A minibinder against ribonuclease VapC

The starting design is an 82-residue helical minibinder that sits with its second and third helices against a mostly helical face of ribonuclease VapC from Actinomycetes.

Target sequence: MSGLLLDTHVLLWLLDDNPRLGADARKRIAASAAVYVSAASTSELAIKAAIGKLTLPDDLDEAIDRSALRDLPVTRHHTLASDLTALPHKDPIDALLVAQAKTERLTLLTADAKLLRVLPDAVDARR

Starting design: SRERVREAFDRSREILEKYPALRKIISFGQRVFDAGDLEAALAYFERISALYRSEPPSEEVRDFLEALAILIKALDELRRSQ

The predicted pose of the binder on its target:
Amino acid sequence: MSGLLLDTHVLLWLLDDNPRLGADARKRIAASAAVYVSAASTSELAIKAAIGKLTLPDDLDEAIDRSALRDLPVTRHHTLASDLTALPHKDPIDALLVAQAKTERLTLLTADAKLLRVLPDAVDARR
Amino acid sequence: SRERVREAFDRSREILEKYPALRKIISFGQRVFDAGDLEAALAYFERISALYRSEPPSEEVRDFLEALAILIKALDELRRSQ
Repeated sequence: MSGLLLDTHVLLWLLDDNPRLGADARKRIAASAAVYVSAASTSELAIKAAIGKLTLPDDLDEAIDRSALRDLPVTRHHTLASDLTALPHKDPIDALLVAQAKTERLTLLTADAKLLRVLPDAVDARR
Repeated sequence: SRERVREAFDRSREILEKYPALRKIISFGQRVFDAGDLEAALAYFERISALYRSEPPSEEVRDFLEALAILIKALDELRRSQ
């Protein structure tokens, strides 16, 4: 069974025990031996917090560890495999997450309907 | 029995009263169990327990491992009875 890669919103929903994270997604996260958080996602959160677009959870690093989430570093292999032009909304973080999921053979868990339409292997986090 | 599992969840939250972040982890696993997936809930708590057994000792770590042990035992007993 392949591991899971959480997109940035799904990470936040997991850490907050947010009911928007669906029952099937919770089951997949619980059953998976390896659930990853990308450095791309934590970088996105840090940037958005610095420019006032969100408030980071206190002790984000510790919360990730407590949830037994695995770190996924961003490598040159991931960045060079990123293809912004293949995505419907040209989000550079999403392009990188998609490239990491493909390169590392992980299942991307996302709530983004546009990504779900073009990525048949991605799993809908709302279900 | 499912009653014993429910009691185990209650007991685990009592043990973790002063650790709200850890109680969220218990609640996540309980939502999985309540949705009918005993195996996924058990696997989740076993994975978390294995991680914390390698952590430096502390009161928080000891309390969490105690709570997880109670849950894992109750869930495993329920699994064996089905």

All structures and outcomes here are computed, and none has been checked by experiment.

On the binder's second helix, Phe28 lies against target Leu14, Arg26 and Ile29, Val32 meets target Arg26 and Ala30, and Leu22 and Ile25 flank target Arg66. On the third, Arg47 hydrogen-bonds to the target backbone, while Ile48, Leu51 and Tyr52 cover the target from Arg66 to Ala68. Binder Lys24, Arg31, Asp37 and Glu60 form salt bridges with target Asp16, Asp17, Lys27 and Arg66, respectively. Each step makes one change to the template, meaning the best design so far.

Step 1. From what the model says, changing glutamate 55 to arginine likely enhances binding. The glutamate, in a binder loop, has no steady contact with the target, whereas the arginine just reaches target Asp65 and Arg66. So light a touch explains little, though a positive charge may suit the acidic target residues nearby. Arg55 enters the template.

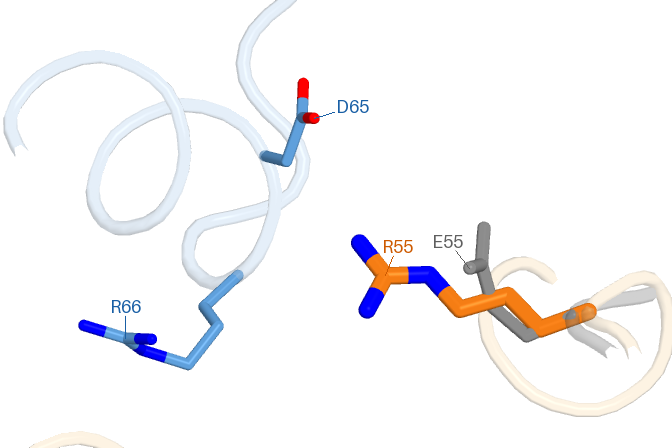
Glutamate 55 to arginine beside target Asp65 and Arg66, with the old side chain gray, the new one orange and target residues blue. Throughout, dashed lines are the polar contacts of just the one model drawn; only those that persist from model to model count as bonds in the text.

Step 2. Changing arginine 31 to leucine may render the binder far less potent at binding the target. On the second helix, the arginine lies against target Asp17 and Arg26, forming a salt bridge with the aspartate. Leucine keeps only the contact with Arg26, and the loss of a charge pair is the probable cost. The template keeps Arg31.

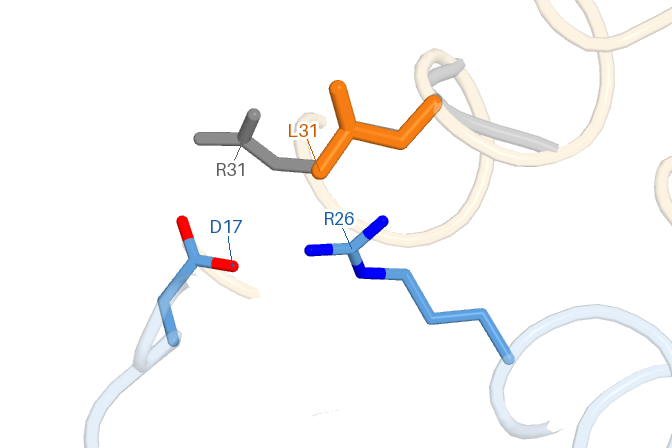
Arginine 31 to leucine, with target Asp17 and Arg26.

Step 3. According to the prediction, changing arginine 31 to aspartate leaves the binder about as good at holding the target. Arginine pairs with target Asp17 while sitting near the like charge of target Arg26. Aspartate reverses this, pairing with Arg26 and sitting near Asp17. Either charge appears to serve because either finds a partner, which leucine cannot. The template is unchanged.

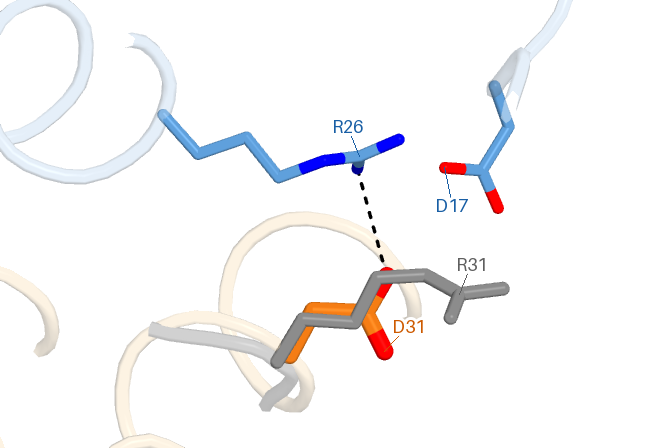
Arginine 31 to aspartate, with target Asp17 and Arg26.

Step 4. Changing tyrosine 52 to tryptophan likely strengthens binding in the model. In the template, this third-helix tyrosine only grazes target Arg66. Tryptophan rests against that residue and hydrogen-bonds to its backbone, and binder Arg55 gains a salt bridge with target Glu62. The larger ring, with its NH donor, seems well suited to covering an arginine. Trp52 is carried forward.

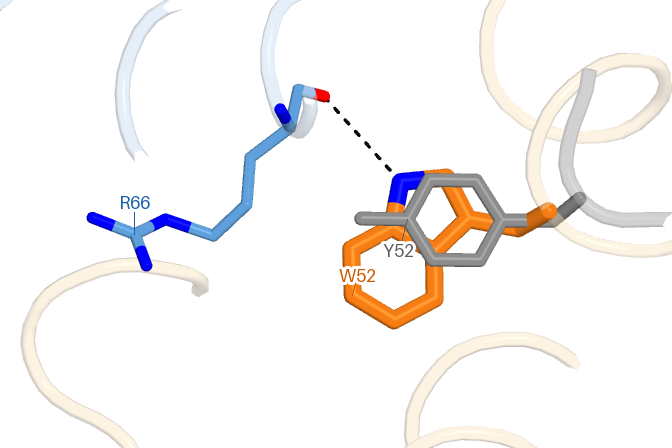
Tyrosine 52 to tryptophan, with target Arg66.

Step 5. Changing isoleucine 25 to asparagine may make the binder less potent than the template, as modelled. This second-helix position gives up its nonpolar contact with target Arg66 for a hydrogen bond to the same residue's backbone. Binder Phe28 and Ile48 gain contacts with target Ala30 and Ala68, respectively, yet hydrophobic cover on the arginine's long stem appears to be worth more. Ile25 stays.

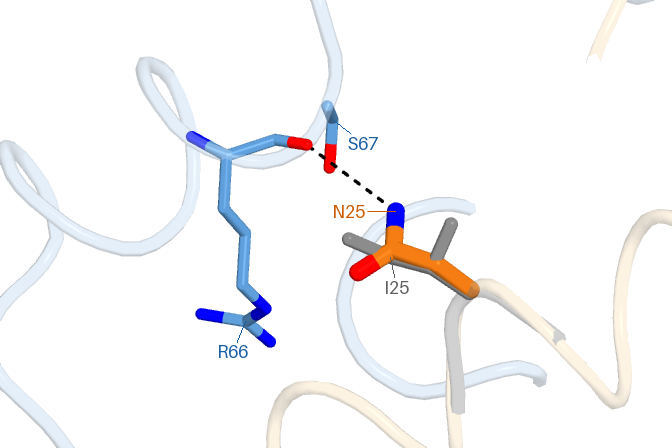
Isoleucine 25 to asparagine, with target Arg66 and Ser67.

Step 6. According to the prediction, changing arginine 47 to tyrosine makes the binder much worse at holding the target. From the third helix, the arginine hydrogen-bonds to the backbone of target Ile29, Ala30 and Ser32 and touches Ala33. Tyrosine loses these contacts and leans on target Ala68, while binder Ala40 and Ile48 part from target Ala31 and Ser67. A phenol presumably cannot replace a guanidinium group that donates to several carbonyls at once. Arg47 stays.

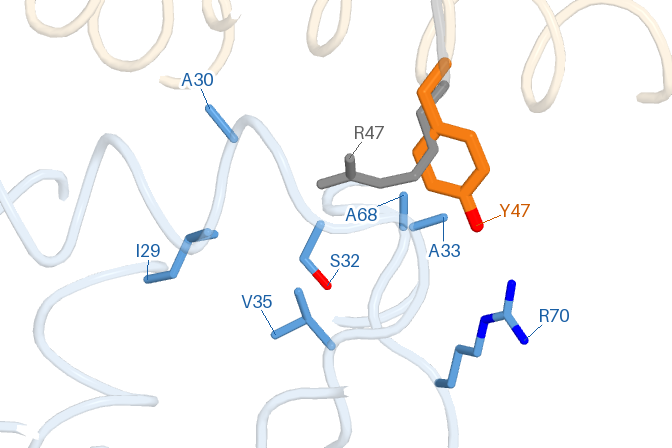
Arginine 47 to tyrosine, with target residues including Ile29, Ala30, Ser32, Ala33 and Ala68.

Step 7. From what the model says, changing arginine 47 to isoleucine likely diminishes binding sharply. The model cannot place this variant reliably, so there are no new contacts to read. Isoleucine has neither the reach nor the donors for the arginine's hydrogen bonds to the target backbone, which supports the inference that those bonds anchor the binder. The change is dropped.

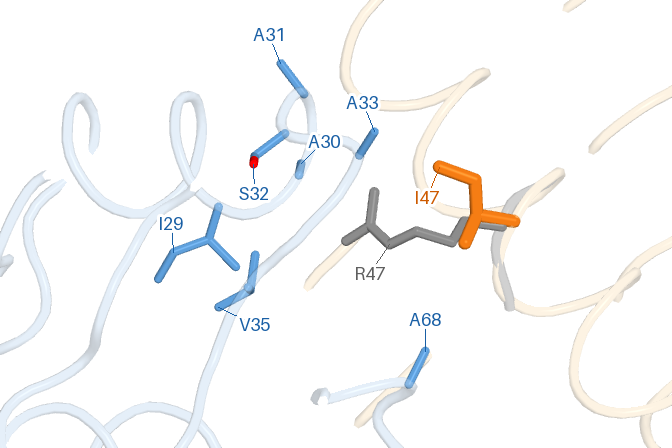
Arginine 47 to isoleucine, laid onto the earlier design's pose, with target residues including Ile29, Ala30 and Ser32.

Step 8. Changing alanine 21 to tyrosine may leave the binder less potent at binding the target. The alanine, on the second helix, already touches target Arg66. Tyrosine keeps that contact and adds target Ala63, while binder Arg55 and Glu60 gain salt bridges with target Asp65 and Arg66. These gains do not explain the predicted decline. The template keeps Ala21.

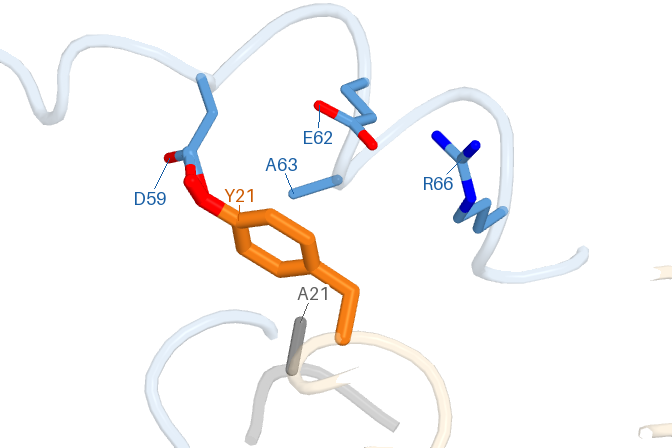
Alanine 21 to tyrosine, with target Asp59, Glu62, Ala63 and Arg66.

Step 9. The prediction is that changing phenylalanine 28 to tyrosine makes the binder worse at holding the target. The second-helix ring still lies against target Leu14, Arg26 and Ile29, and now also reaches Leu21 and hydrogen-bonds to the backbone of Arg26. The contacts alone do not account for the result, though burying a hydroxyl in a largely nonpolar pocket may cost more than the bond repays. Phe28 stays.

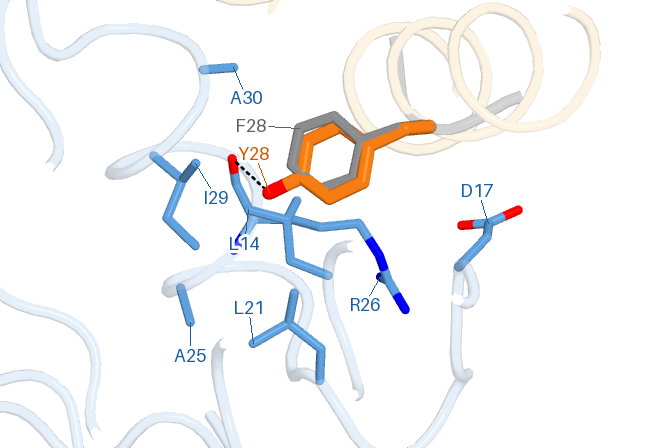
Phenylalanine 28 to tyrosine, with target residues including Leu14, Leu21, Arg26 and Ile29.

Step 10. From what the model says, changing leucine 51 to alanine likely enhances binding. The leucine rests on target Ala68, which the alanine hardly reaches, but binder Tyr44 gains a backbone-to-backbone hydrogen bond with target Ala30. One reading is that removing bulk lets the third helix settle more closely onto the target. Ala51 joins the template.

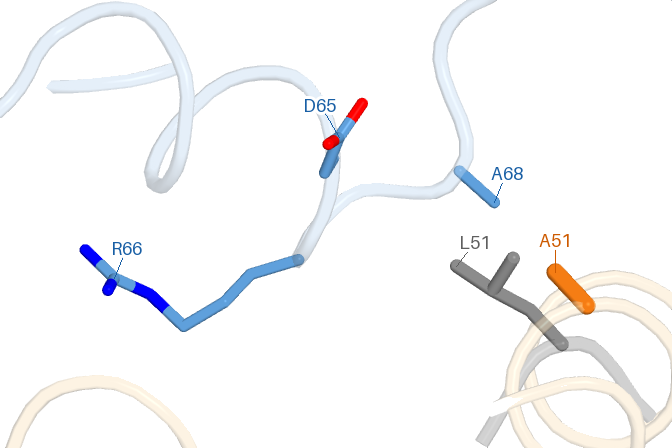
Leucine 51 to alanine, with target Asp65, Arg66 and Ala68.

Step 11. Changing arginine 55 back to glutamate may render the binder less potent than the template in the model. The loop loses its salt bridge with target Glu62, and the glutamate finds no lasting contact. This agrees with step 1 and suggests that the acidic patch around target Glu62 and Asp65 prefers a positive partner. Arg55 is retained.

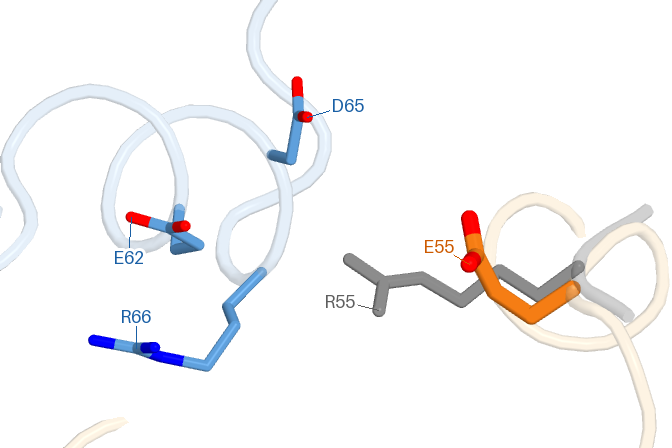
Arginine 55 to glutamate, with target Glu62, Asp65 and Arg66.

Step 12. According to the prediction, changing isoleucine 48 to leucine makes the binder no better or worse at holding the target. Both side chains reach from the third helix to target Ser67, and the variant adds a contact between binder Lys24 and target Asp17. The position seems indifferent to where a side chain of this size branches. Ile48 stays.

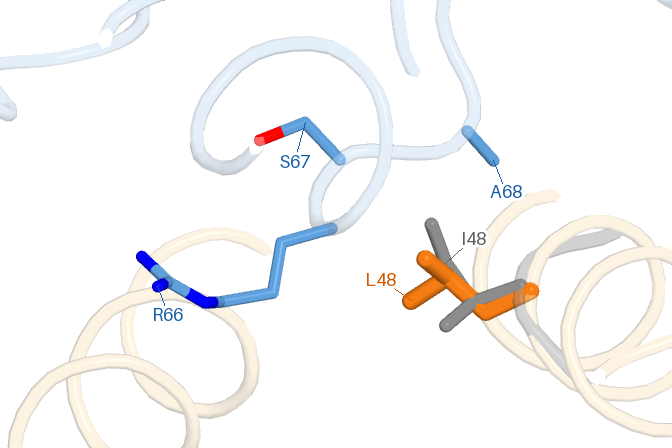
Isoleucine 48 to leucine, with target Arg66, Ser67 and Ala68.

Step 13. Changing arginine 31 to aspartate, now on the updated template, likely has little effect on modelled binding. As in step 3, the salt bridge moves from target Asp17 to target Arg26, with a like charge close by in either case. Binder Val32 loses its contact with target Lys27 at no evident cost. The template keeps Arg31.

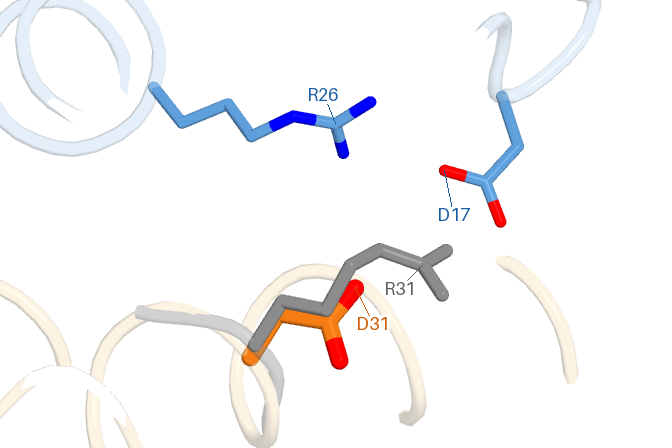
Arginine 31 to aspartate, shown with target Asp17 and Arg26.

Step 14. Changing valine 32 to alanine may render the binder far less potent at binding the target. The valine, on the second helix, nestles against target Arg26, Lys27 and Ala30, while alanine only brushes Ala30. Binder Phe28 gains contact with target Ala30, and binder Asp37 trades close contact with target Lys27 for a salt bridge. Neither seems to make up for the space left empty. Val32 stays.

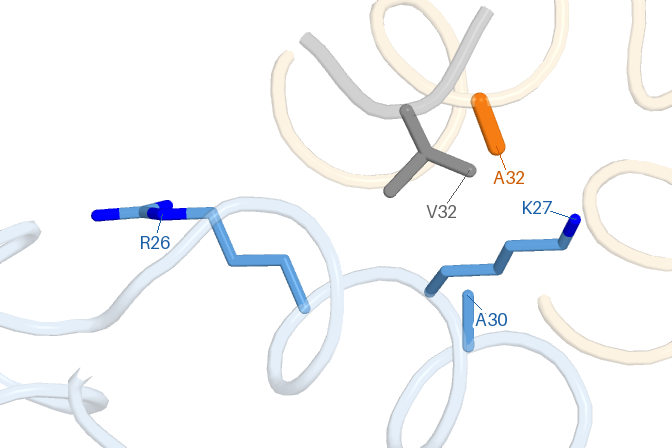
Valine 32 to alanine, with target Arg26, Lys27 and Ala30.

Step 15. According to the prediction, changing alanine 43 to leucine leaves the binder's hold on the target about the same. The third-helix alanine skims target Ala30 and Ala31. Leucine makes fuller contact with Ala31, but binder Val32 loses touch with target Lys27, so gain and loss may cancel. The change is not carried forward.

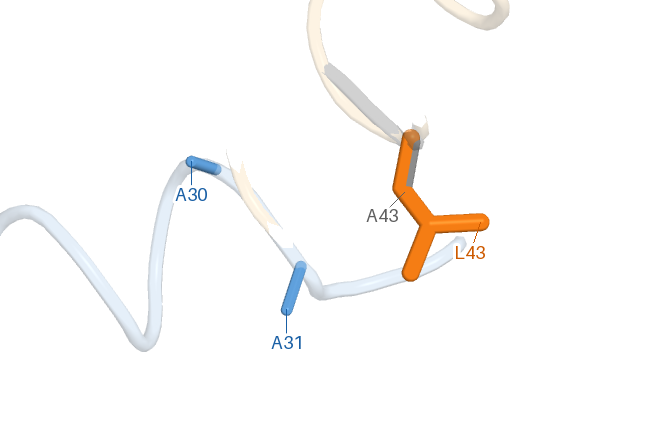
Alanine 43 to leucine, with target Ala30 and Ala31.

Step 16. From what the model says, changing valine 32 to tryptophan likely diminishes binding greatly. No dependable placement emerges for this variant. The space that valine fills between target Arg26, Lys27 and Ala30 is probably too tight for an indole. Taken with the alanine result, this points to a site that is sensitive to size in both directions. Val32 is retained.

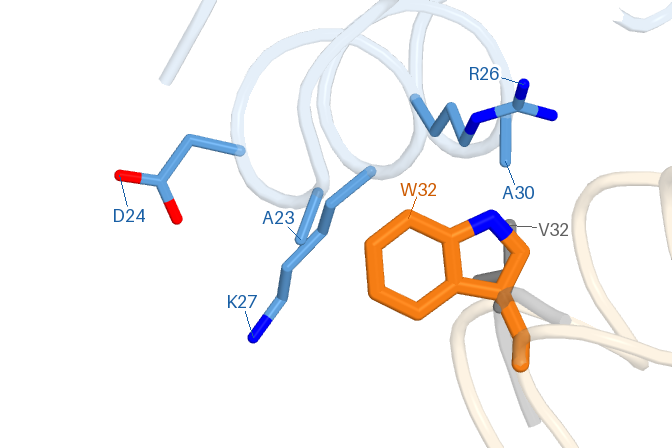
Valine 32 to tryptophan, with target residues including Arg26, Lys27 and Ala30.

Step 17. Changing lysine 24 to arginine may leave the binder about as potent as the template, as modelled. By now this second-helix lysine makes only glancing contact with target Leu15 and Asp16, and arginine adds an equally faint one with Asp17. With the charge preserved and neither side chain firmly engaged, there seems little to choose between them. Lys24 stays.

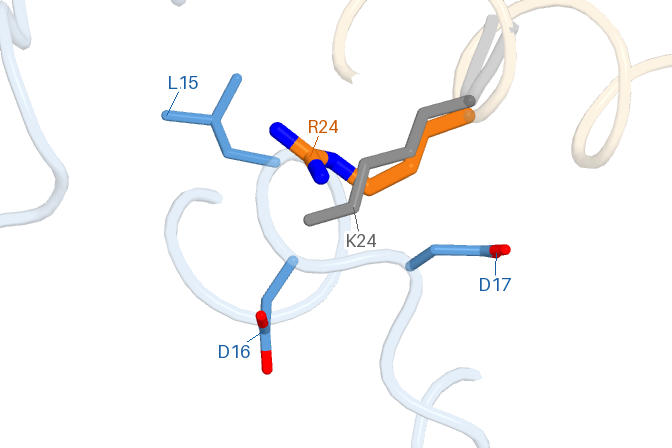
Lysine 24 to arginine, with target Leu15, Asp16 and Asp17.

Step 18. According to the prediction, changing isoleucine 25 to leucine makes the binder no better or worse at holding the target. Leucine keeps the contact with target Arg66 and extends it to Ser67. Set beside the asparagine of step 5, this suggests that nonpolar character matters more here than exact shape. The template keeps Ile25.

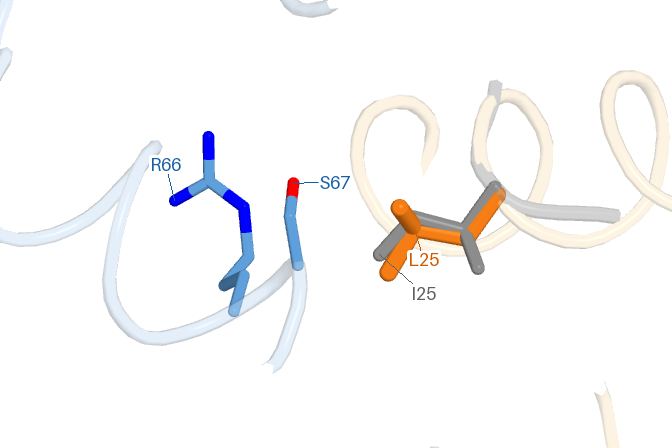
Isoleucine 25 to leucine, with target Arg66 and Ser67.

The best design is the template from step 10, which carries leucine 51 to alanine, tyrosine 52 to tryptophan and glutamate 55 to arginine. It is predicted to bind far better than the starting design, and its modelled interface is confident.

Final design: SRERVREAFDRSREILEKYPALRKIISFGQRVFDAGDLEAALAYFERISAAWRSRPPSEEVRDFLEALAILIKALDELRRSQ

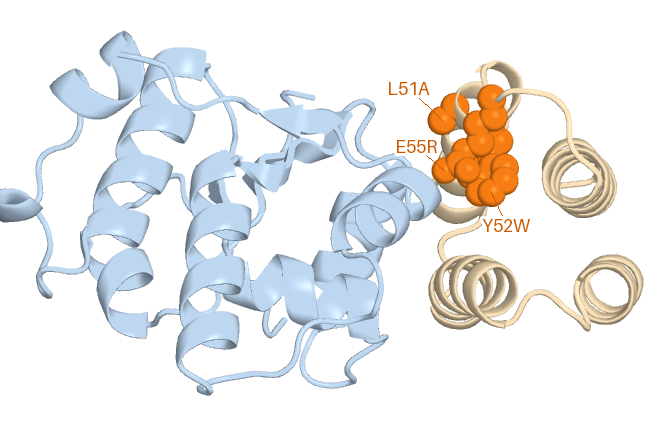
The whole final complex, with the target pale blue, the binder pale orange and the side chains that differ from the start as orange spheres.

On the target's Ile29 to Ser32 stretch and the surface beside it, the predictions favor a precise fit. Binder position 47 needs arginine's reach and donors to bond with the target backbone, and position 32 needs a side chain of valine's size against target Arg26, Lys27 and Ala30. Position 28 does better with phenylalanine than tyrosine, and position 31 takes a charge of either sign between target Asp17 and Arg26.

Around target Arg66, the predictions favor isoleucine or leucine at binder position 25, tryptophan at 52, small residues at 21 and 51, and a positive residue at 55 facing target Glu62. Binder positions 24, 43 and 48 tolerate the substitutions tried. The changes predicted to cost most are replacing Arg47, shrinking or greatly enlarging Val32, and putting an uncharged leucine at 31. Also avoid glutamate at 55, tyrosine at 21, and polar groups at 25 or 28, where even a new hydrogen bond comes with weaker predicted binding.